An antibody Fv against acylphosphatase

The starting design was an antibody Fv, modelled with its CDR loops lying across strands and neighbouring loops of an acylphosphatase from leotiomyceta.

Target sequence: MAKRIAFEVYGLVQGVCFRDFTQRRANSYGITGWCRNTAQGSVQGEAQGEEEPLGKLMKDISSGPSHARVDGVDKTDIELKEGETKFQVVR

Starting design: VH: QVQLVQSGPEVKKPGTSMKISCKASGFTDSNYLIQWVRQARGQRLEWIGWIFAKKGRTNYAQKFQERVTITRDMSTSTAYMELSSLRSEDTAVYYCAASNTFSGILAYWGQGTLVTVSS VL: DIQMTQSPSSLSASVGDRVTITCRASQSVGIFVNWYQQKPGRAPKLLIYAANNLQSGVPSRFSGSGSGTDFTLTISSLQPEDFATYYCQQYRHYPFTFGQGTKLEIK

Structure prediction before any mutation:
Amino acid sequence: MAKRIAFEVYGLVQGVCFRDFTQRRANSYGITGWCRNTAQGSVQGEAQGEEEPLGKLMKDISSGPSHARVDGVDKTDIELKEGETKFQVVR
Amino acid sequence: QVQLVQSGPEVKKPGTSMKISCKASGFTDSNYLIQWVRQARGQRLEWIGWIFAKKGRTNYAQKFQERVTITRDMSTSTAYMELSSLRSEDTAVYYCAASNTFSGILAYWGQGTLVTVSS
Amino acid sequence: DIQMTQSPSSLSASVGDRVTITCRASQSVGIFVNWYQQKPGRAPKLLIYAANNLQSGVPSRFSGSGSGTDFTLTISSLQPEDFATYYCQQYRHYPFTFGQGTKLEIK
């Protein structure tokens, strides 16, 4: 059964290819959604997919790419969204 | 304009605890870290830890993990740092510092609080 | 812990001189180094963040450069008010660590 989560990643997570890393991992797992940089220096987004693939994505995000320093990840279950076909980096 | 104002100097005996405050004003929201740094006379600055004002999440340097507690009261916009089991080598000026980002940049500093530990 | 080693430990210079202070990290910290100025009895003041970004309100005679392990703070034309101790700080890895400082004296 599909789930949708909102997430926010704190730490040294901008300017380290974090959004590209997230997009690549999400698409490889069949997860749809989006992520972006915030003005406060975090990366936020939404991810939708099956529970097991979502767990893999959240584990990857908690580690981050090699140049990142992840200090915390917040997540919240949210309502499903129809019509999404991919995970993309947005503005 | 962001301002950080700290509580006054303290003189403590070894084995006791100290708790200092840092009142923050001028932030537009609660998305900031309050970080604590100390400096003993003639020594380099030493990072202790931080607290995320909005969520209360903390991160401590391992050296202080067993003795430090950082807290905050959002109703007064005040962070606190408590250090227990004080030793003479804990004598230092203690600073709070902050930025508008989560990156670890220390753009705004309190005036410092001298804590003297002597028998 | 990442050791931050500054050079020189102290120096004297005249008003108008170009001053260079270096900082070396014991392992790569990318661009994630800040520079601070501290005058006696006062809190540190941020000058440069992320290796080469000038903090708002800091005079343009201050500049930073470097990445990886080697970083430089430059004062292009020294002023009397630049008498202070200067510290580098890495924030790539916990715990955040500071250099031992460089004391700059004005002749």
């Amino acid at each position: 059964m599909a789930k949708r989560i909102a997430f926010e990643v704190y730490g040294l997570v901008q300017g380290v290819c974090f959004r590209d890393f997230t997009q690549r991992r999400a698409n490889s797992y069949g997860i749809t959604g989006w992520c972006r940089n915030t003005a406060q220096g975090s990366v936020q987004g939404e991810a939708q997919g099956e529970e097991e693939p979502l767990g893999k994505l959240m584990k990857d995000i908690s580690s981050g790419p090699s140049h990142a320093r992840v200090d915390g990840v917040d997540k919240t279950d949210i309502e499903l969204k129809e019509g999404e076909t991919k995970f993309q980096v947005v503005r | 304009q962001v301002q950080l104002v700290q509580s006054g100097p303290e003189v403590k005996k070894p084995g006791t605890s100290m708790k200092i405050s840092c009142k923050a004003s001028g932030f537009t929201d609660s998305n900031y870290l309050i970080q604590w740094v100390r400096q003993a006379r003639g020594q380099r600055l030493e990072w202790i830890g931080w607290i995320f004002a909005k969520k209360g999440r903390t991160n401590y340097a391992q050296k202080f993990q067993e003795r430090v507690t950082i807290t905050r009261d959002m109703s007064t916009s005040t962070a606190y740092m408590e250090l227990s089991s004080l030793r003479s080598e804990d004598t230092a000026v203690y600073y709070c510092a902050a930025s508008n980002t989560f990156s670890g940049i220390l753009a705004y500093w309190g005036q410092g609080t001298l804590v003297t530990v002597s028998s | 812990d990442i050791q931050m080693t500054q050079s020189p430990s102290s120096l004297s210079a005249s008003v108008g001189d170009r001053v260079t202070i270096t900082c070396r990290a014991s392992q790569s910290v990318g661009i994630f180094v800040n520079w601070y100025q501290q005058k006696p009895g006062r809190a540190p003041k941020l000058l440069i963040y992320a290796a080469n970004n000038l903090q708002s309100g800091v005079p343009s005679r201050f500049s930073g450069s470097g990445s990886g392990t080697d970083f430089t703070l430059t004062i292009s034309s020294l002023q009397p008010e630049d008498f202070a101790t200067y510290y580098c700080q890495q924030y790539r890895h916990y715990p955040f660590t500071f250099g031992q400082g460089t004391k700059l004296e004005i002749k």

Residues are numbered sequentially along each chain. H: and L: mark the heavy and light chains, and unprefixed residues belong to the target. All structures and outcomes here were computed, and none was confirmed by experiment.

On the heavy side, H:Phe52 and H:Phe102 rested against Tyr10, H:Trp50 against Asp71 and H:Asn31 against Gln40, while H:Lys55 and H:Arg57 formed salt bridges with Asp74. On the light side, L:Phe32 covered Leu12 and Val16, and L:Tyr91 lay on Leu12 with a backbone hydrogen bond to Arg69. L:Tyr94 and L:Phe96 also met Arg69, the tyrosine both touching and hydrogen-bonding to Asp71. L:Arg92 lay along His67 and bonded to the backbone of Ser66 and His67.

Round 1. H:S103W/L:H93Y was strongly disfavored by the calculation relative to the starting design. H:Ser103 in CDR-H3 had only grazed Gly11 and Arg69, and L:His93 in CDR-L3 had made no lasting contact. The variant could not be placed reliably on the target. An indole may have been too large for the serine's space, although the two mutations were not separated.

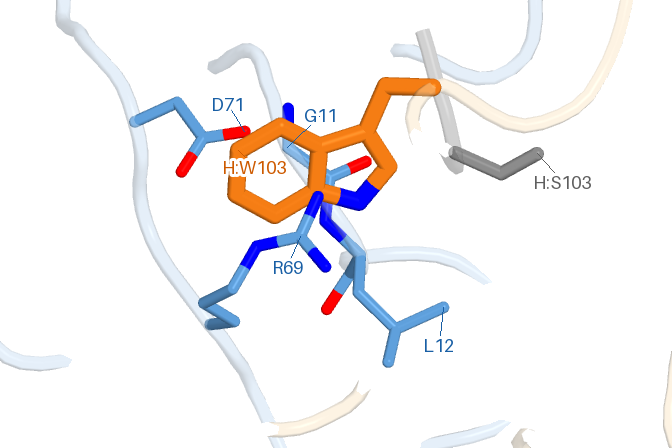
H:S103W near Gly11, Leu12, Arg69 and Asp71, with the old side chain gray, the new one orange and target residues blue. Here and below, any dashes link polar atoms that lie close in one sampled model; a bond that most other predictions lack is treated as absent in the text.

Round 2. H:T101G/H:S103I/L:F32L/L:Y94F gave a large predicted loss, and no dependable binding mode emerged. The heavy-chain positions had been in only light contact with the target. The light-chain mutations removed the ring over Leu12 and Val16 and the hydroxyl available to Asp71, so they could have cost both nonpolar and polar contact.

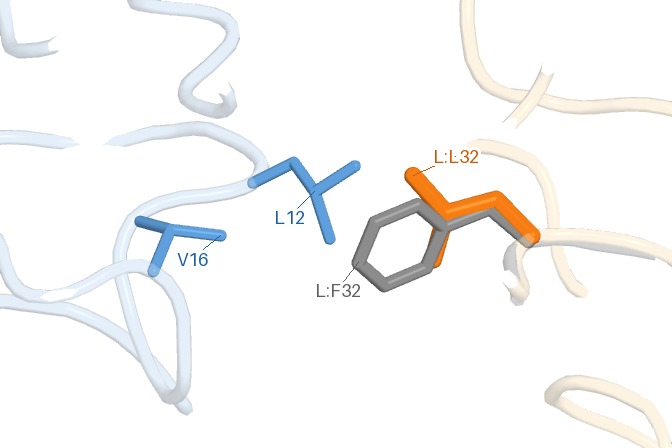
L:F32L beside Leu12 and Val16.

Round 3. With H:F52L/L:Y91F/L:Y94W/L:F96L, the Fv was much less likely to bind, by the model. Its position became uncertain. The original aromatics had covered Tyr10, Leu12, Arg69 and Asp71. Leucine lacks the flat face that suits a tyrosine ring or an arginine's guanidinium group, which may have contributed.

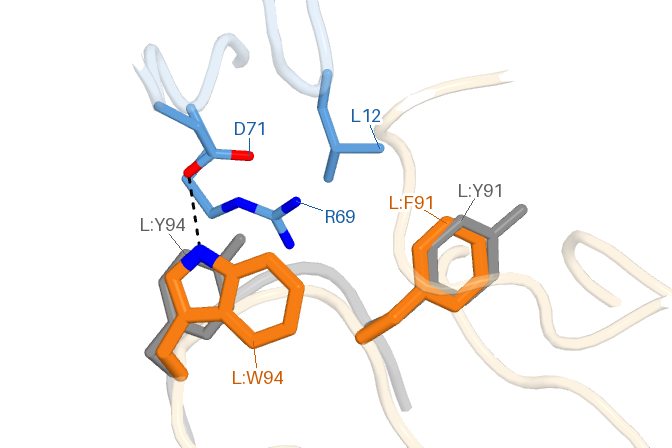
L:Y94W and L:Y91F with Leu12, Arg69 and Asp71.

Round 4. H:F52W/H:F102Y/H:L106F/L:F32Y was disfavored by the calculation. H:Trp52 kept the contact with Tyr10, and H:Tyr102 reached beyond Tyr10 to Gln40, Gly41 and Ser42. L:Tyr32 held Leu12 but lost Val16, while H:Phe106 stayed clear of the target, as the leucine had. Wider contact from one ring did not make a better design, and the contacts did not reveal which mutation was costly.

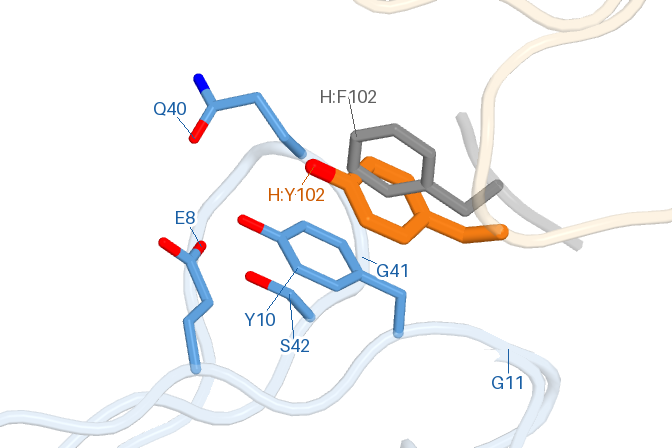
H:F102Y among Tyr10, Gln40, Gly41 and Ser42.

Round 5. L:F32W/L:Y94W produced a predicted loss. L:Trp32 still touched Leu12 but no longer Val16. L:Trp94 lay against Arg69 and Asp71 without the tyrosine's hydrogen bond to Asp71. A tryptophan can donate a hydrogen bond, but from a different place on the ring, so the extra bulk may have been a poor trade for a well-placed hydroxyl.

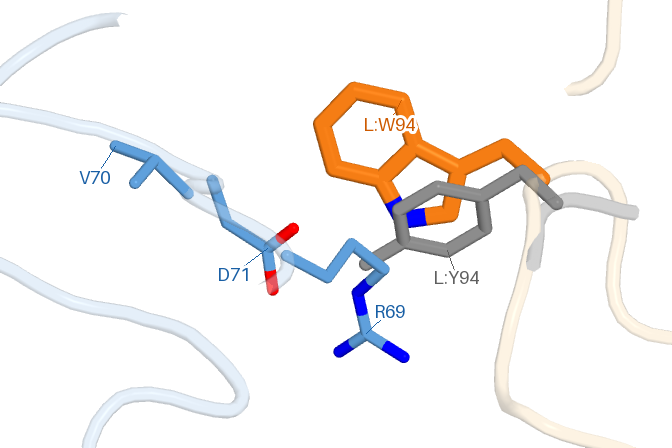
L:Y94W next to Arg69, Val70 and Asp71.

Round 6. The calculation heavily disfavored L:Y91Q/L:F96Y, and the complex had no well-defined arrangement. These CDR-L3 residues had met Leu12 and Arg69. Glutamine could in principle keep the backbone hydrogen bond of L:Tyr91, but would offer Leu12 much less nonpolar surface. The added hydroxyl at L:96 might also have been hard to accommodate.

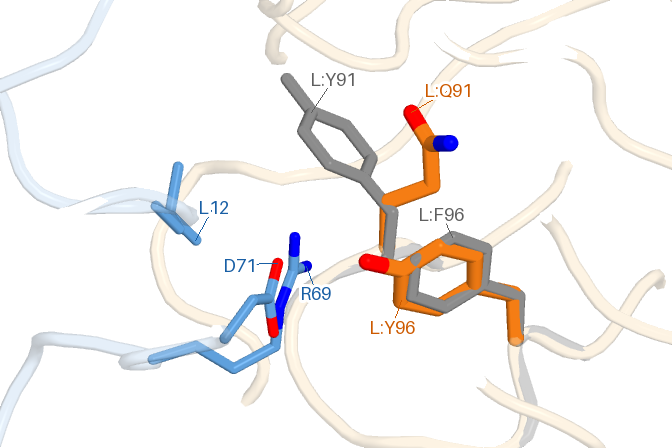
L:Y91Q and L:F96Y around Leu12, Arg69 and Asp71.

Round 7. H:G104Y/L:Y91Q made binding far less likely, by the model. No trustworthy placement was found. H:Gly104 had just brushed Arg69, and a tyrosine there could have crowded the interface or strained CDR-H3. L:Y91Q again took a ring away from Leu12, though it was never tested alone.

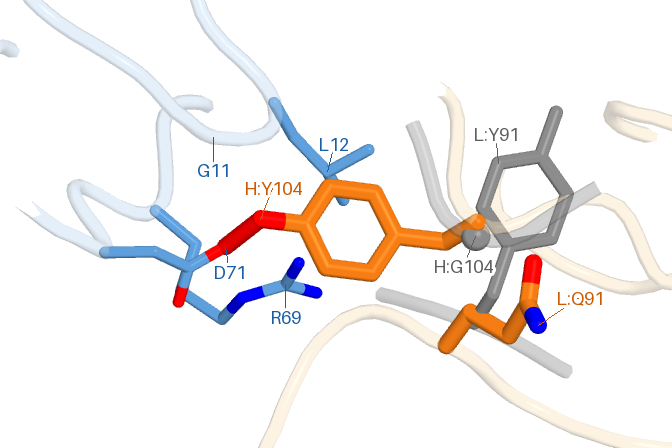
H:G104Y and L:Y91Q near Gly11, Leu12, Arg69 and Asp71.

Round 8. H:F52L/H:K55I/H:F102L/L:R92N brought a steep predicted loss and left the docking unresolved. It removed both rings on Tyr10, the lysine paired with Asp74, and the long arginine that had reached the backbone of Ser66 and His67. With so many contacts disturbed together, no single cause could be assigned.

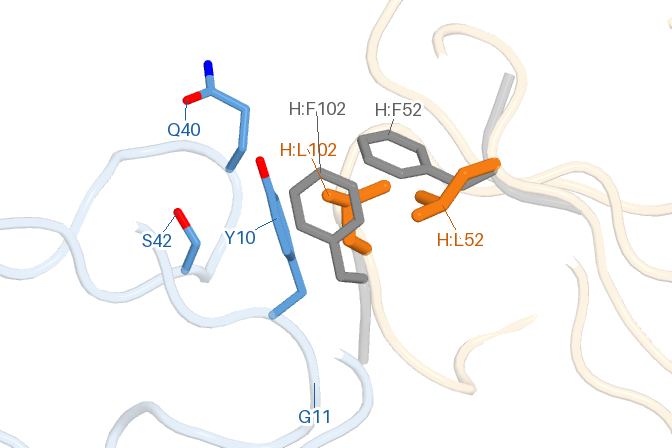
H:F102L and H:F52L with Tyr10, Gly11, Gln40 and Ser42.

Round 9. H:F52V/H:F102Y was less likely to bind, by the model. H:Tyr102 stayed on Tyr10, but H:Val52 in CDR-H2 lost steady contact with the target. Valine was probably too short to replace the phenylalanine, although H:F102Y, shared with round 4, could have carried its own cost.

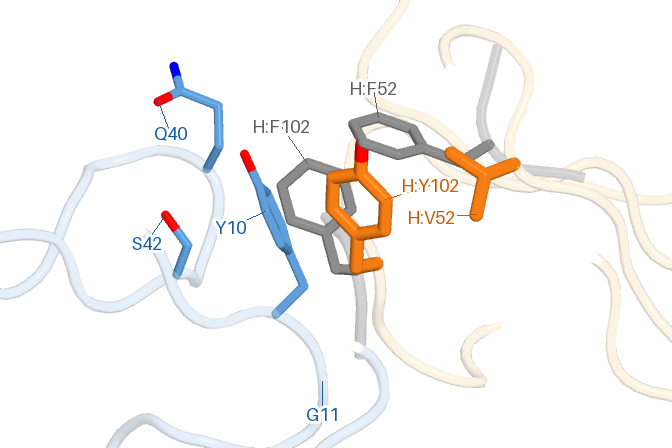
H:F102Y and H:F52V near Tyr10, Gly11, Gln40 and Ser42.

Round 10. H:T101I/L:Y94D was sharply disfavored by the calculation. The model could not settle on a pose. H:Thr101 had only skimmed Gln40, whereas L:Tyr94 had engaged both Arg69 and Asp71. An aspartate might pair with Arg69, but it gave up the ring and presumably put like charges together at Asp71. The starting design remained the best design so far.

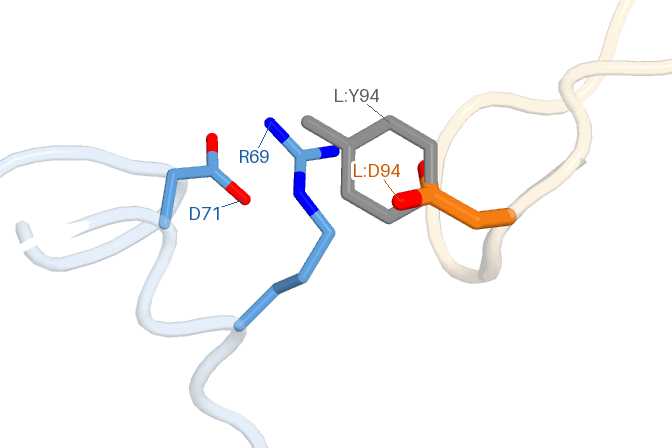
L:Y94D beside Arg69 and Asp71.

Round 11. H:N31S/L:F32Y gave a predicted gain and became the best design so far. H:Ser31 in CDR-H1 kept the contact with Gln40 using a smaller polar side chain. L:Tyr32 in CDR-L1 stayed on Leu12 and let go of Val16. These contacts did not explain the gain, but they suggested that Val16 was dispensable. L:F32Y had also been in round 4, so either the other mutations there had masked a benefit or H:N31S mattered here.

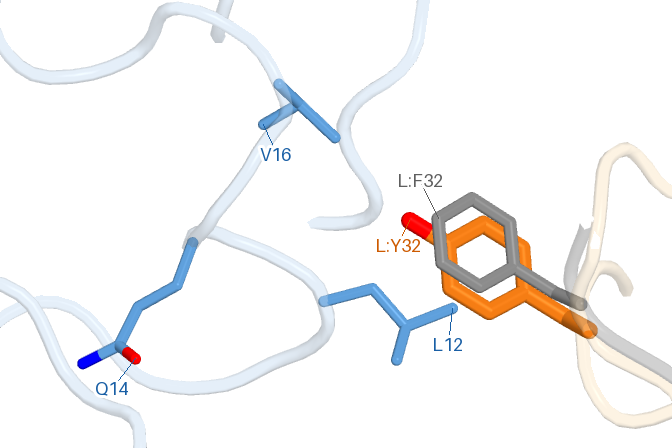
L:F32Y with Leu12, Gln14 and Val16.

Round 12. H:S31G/H:F52S/H:F102I/L:Y32L caused a large predicted loss against the round 11 design, with no reliable pose. In that design, H:Phe102 had touched Tyr10, Gly11 and Asp71 and made a backbone-to-backbone hydrogen bond with Gln40. Replacing it along with H:Phe52 and L:Tyr32 probably stripped too much aromatic surface from Tyr10 and Leu12, while glycine left no side chain for Gln40.

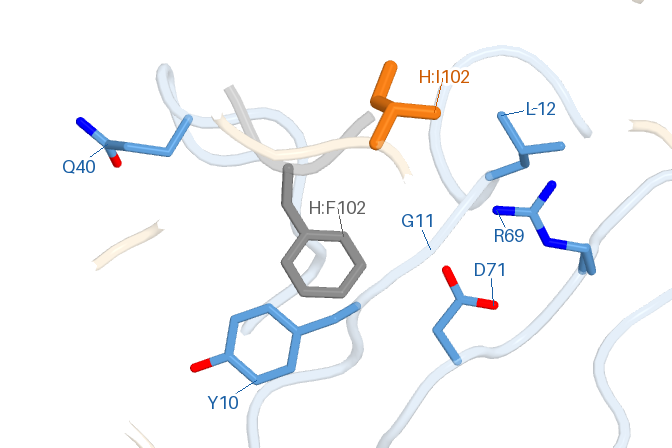
H:F102I among Tyr10, Gly11, Leu12, Gln40 and Asp71.

Round 13. The calculation disfavored H:S31N/H:K54T. The restored H:Asn31 only grazed Gln40, and H:Thr54 lost the lysine's faint contact with Glu8 and Tyr10. Elsewhere, H:Phe102 came off Gly11, and L:Arg92 gained a hydrogen bond to the Ala68 backbone. The result was consistent with a preference for serine at H:31, but shortening H:Lys54 could equally have been responsible.

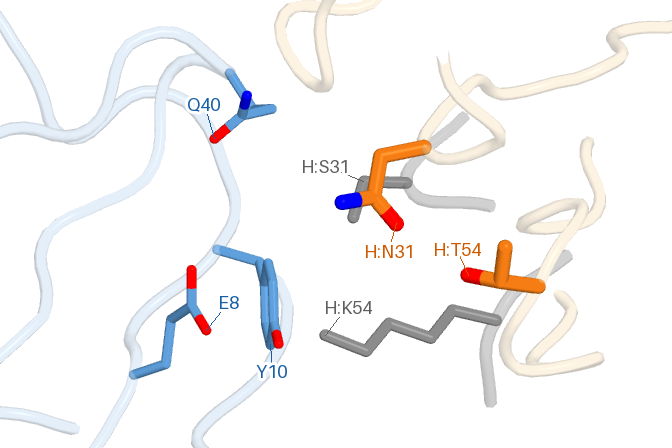
H:S31N and H:K54T near Glu8, Tyr10 and Gln40.

Round 14. H:D29P/H:F52I/L:Y32G/L:Y94F was far less likely to bind, by the model, and its orientation was uncertain. Rings were lost from Tyr10 and Leu12, along with the hydroxyl of L:Tyr94, a residue that had been hydrogen-bonding to Arg69 and Asp71. H:Asp29 had scarcely met Gln40, but proline could also have reshaped CDR-H1.

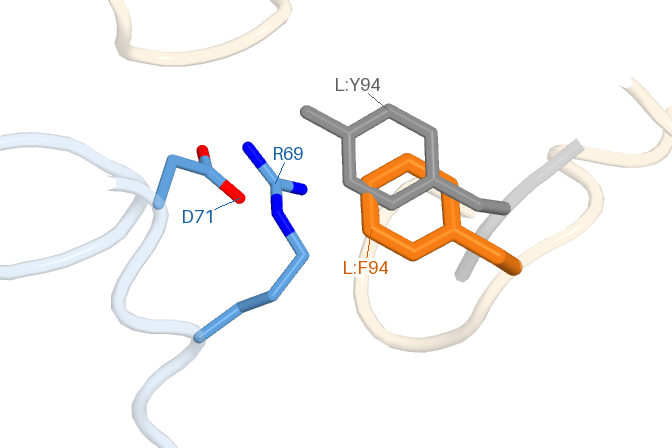
L:Y94F next to Arg69 and Asp71.

Round 15. H:R57K/H:F102M led to a predicted loss. Despite keeping its charge, H:Lys57 traded the Asp74 salt bridge for a hydrogen bond to the Asp71 backbone. H:Met102 retained Tyr10 and the backbone bond with Gln40, but lost Gly11 and Asp71. A flexible chain may have filled this space less well than a ring.

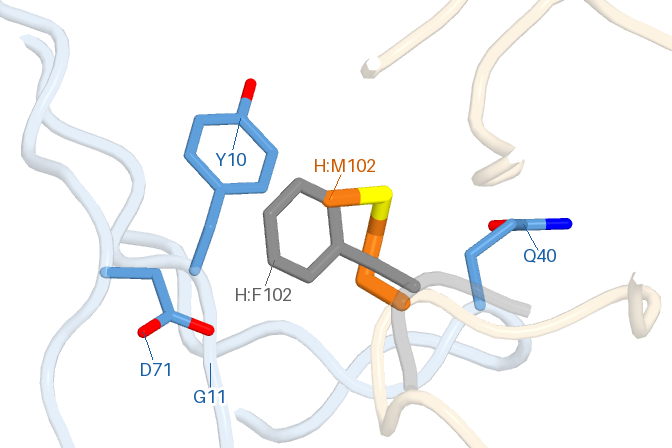
H:F102M with Tyr10, Gly11, Gln40 and Asp71.

Round 16. H:R57W/L:H93Y was favored by the calculation and became the best design so far. H:Trp57 in CDR-H2 gave up the salt bridge and spread over Tyr10, Gly72, Val73 and Asp74. Glycine leaves a strand's backbone exposed, which suits a broad, flat indole, and H:Lys55 was still available to Asp74. L:Tyr93, like the histidine, made no lasting contact, so the tryptophan was the likelier source of the gain, though it was not isolated.

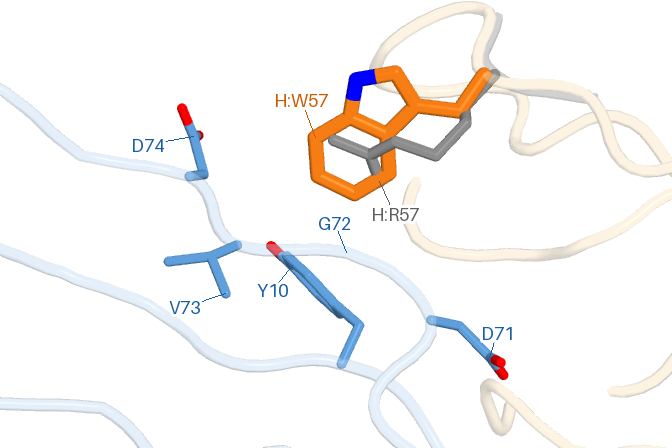
H:R57W against Tyr10, Gly72, Val73 and Asp74.

Round 17. H:L33Y/H:N100L/H:T101Y/L:G30Y was more likely to bind, by the model, than the round 16 design, and was kept. From positions that had lacked steady contact, H:Tyr33 touched and hydrogen-bonded to Asp71, and L:Tyr30 reached His67. H:Tyr101 lay over Gln40 and Gly41, where threonine had hardly reached, while H:Leu100 lost a marginal contact with Gln40. Around them, H:Lys54 and H:Lys55 settled against Tyr10, H:Phe102 exchanged Tyr10 and Asp71 for Leu12, and L:Tyr94 stopped packing against Asp71 but kept its hydrogen bond. The new tyrosines plausibly helped by covering unused surface, but their shares could not be separated.

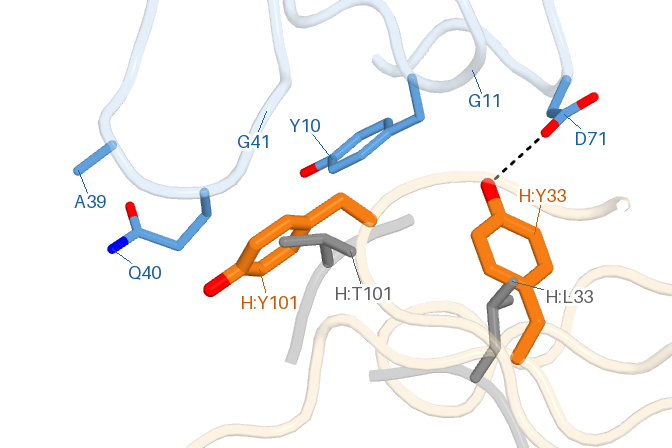
H:T101Y and H:L33Y with Tyr10, Gln40, Gly41 and Asp71.

The round 17 design was the best overall, with a confidently modelled interface and a large predicted gain over the start. It carried H:N31S/H:L33Y/H:R57W/H:N100L/H:T101Y and L:G30Y/L:F32Y/L:H93Y.

Final design: VH: QVQLVQSGPEVKKPGTSMKISCKASGFTDSSYYIQWVRQARGQRLEWIGWIFAKKGWTNYAQKFQERVTITRDMSTSTAYMELSSLRSEDTAVYYCAASLYFSGILAYWGQGTLVTVSS VL: DIQMTQSPSSLSASVGDRVTITCRASQSVYIYVNWYQQKPGRAPKLLIYAANNLQSGVPSRFSGSGSGTDFTLTISSLQPEDFATYYCQQYRYYPFTFGQGTKLEIK

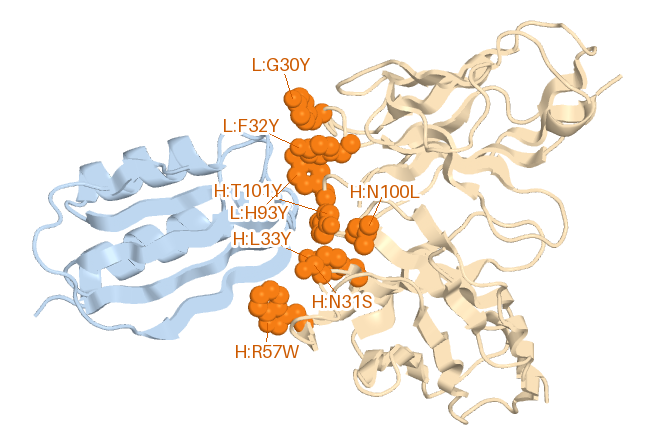
The whole final complex, with the target pale blue, the binder pale orange and side chains that differ from the start as orange spheres.

Against this target, the predictions favored aromatic cover of the strands, with hydroxyls placed near their charged residues. Tyr10 was enclosed by H:Phe52 and H:Trp57 together with H:Lys54 and H:Lys55, the last also supplying the salt bridge to Asp74. Leu12 took the rings of H:Phe102, L:Tyr32 and L:Tyr91. Arg69 and Asp71 suited a mixture of rings and hydrogen-bonding groups: H:Trp50 and L:Phe96 for packing, H:Tyr33 and L:Tyr94 for both roles, and the small H:Ser103, which ended up bonded to both target residues. At the edges, the favored design had tyrosines at H:101 for Gln40 and Gly41 and at L:30 for His67, with L:Arg92 and L:Tyr32 bonding to the backbone of the Ser66 to Ala68 loop.

The predictions argued against swapping the rings at H:52, H:102, L:32 or L:91 for nonaromatic side chains, replacing L:Tyr94, or adding bulk at H:103 and H:104, although each was tested only alongside other mutations. Enlarging an existing aromatic contact to tryptophan was not rewarded either. The calculation favored designs that kept the central rings and added new ones where they could reach uncovered target surface.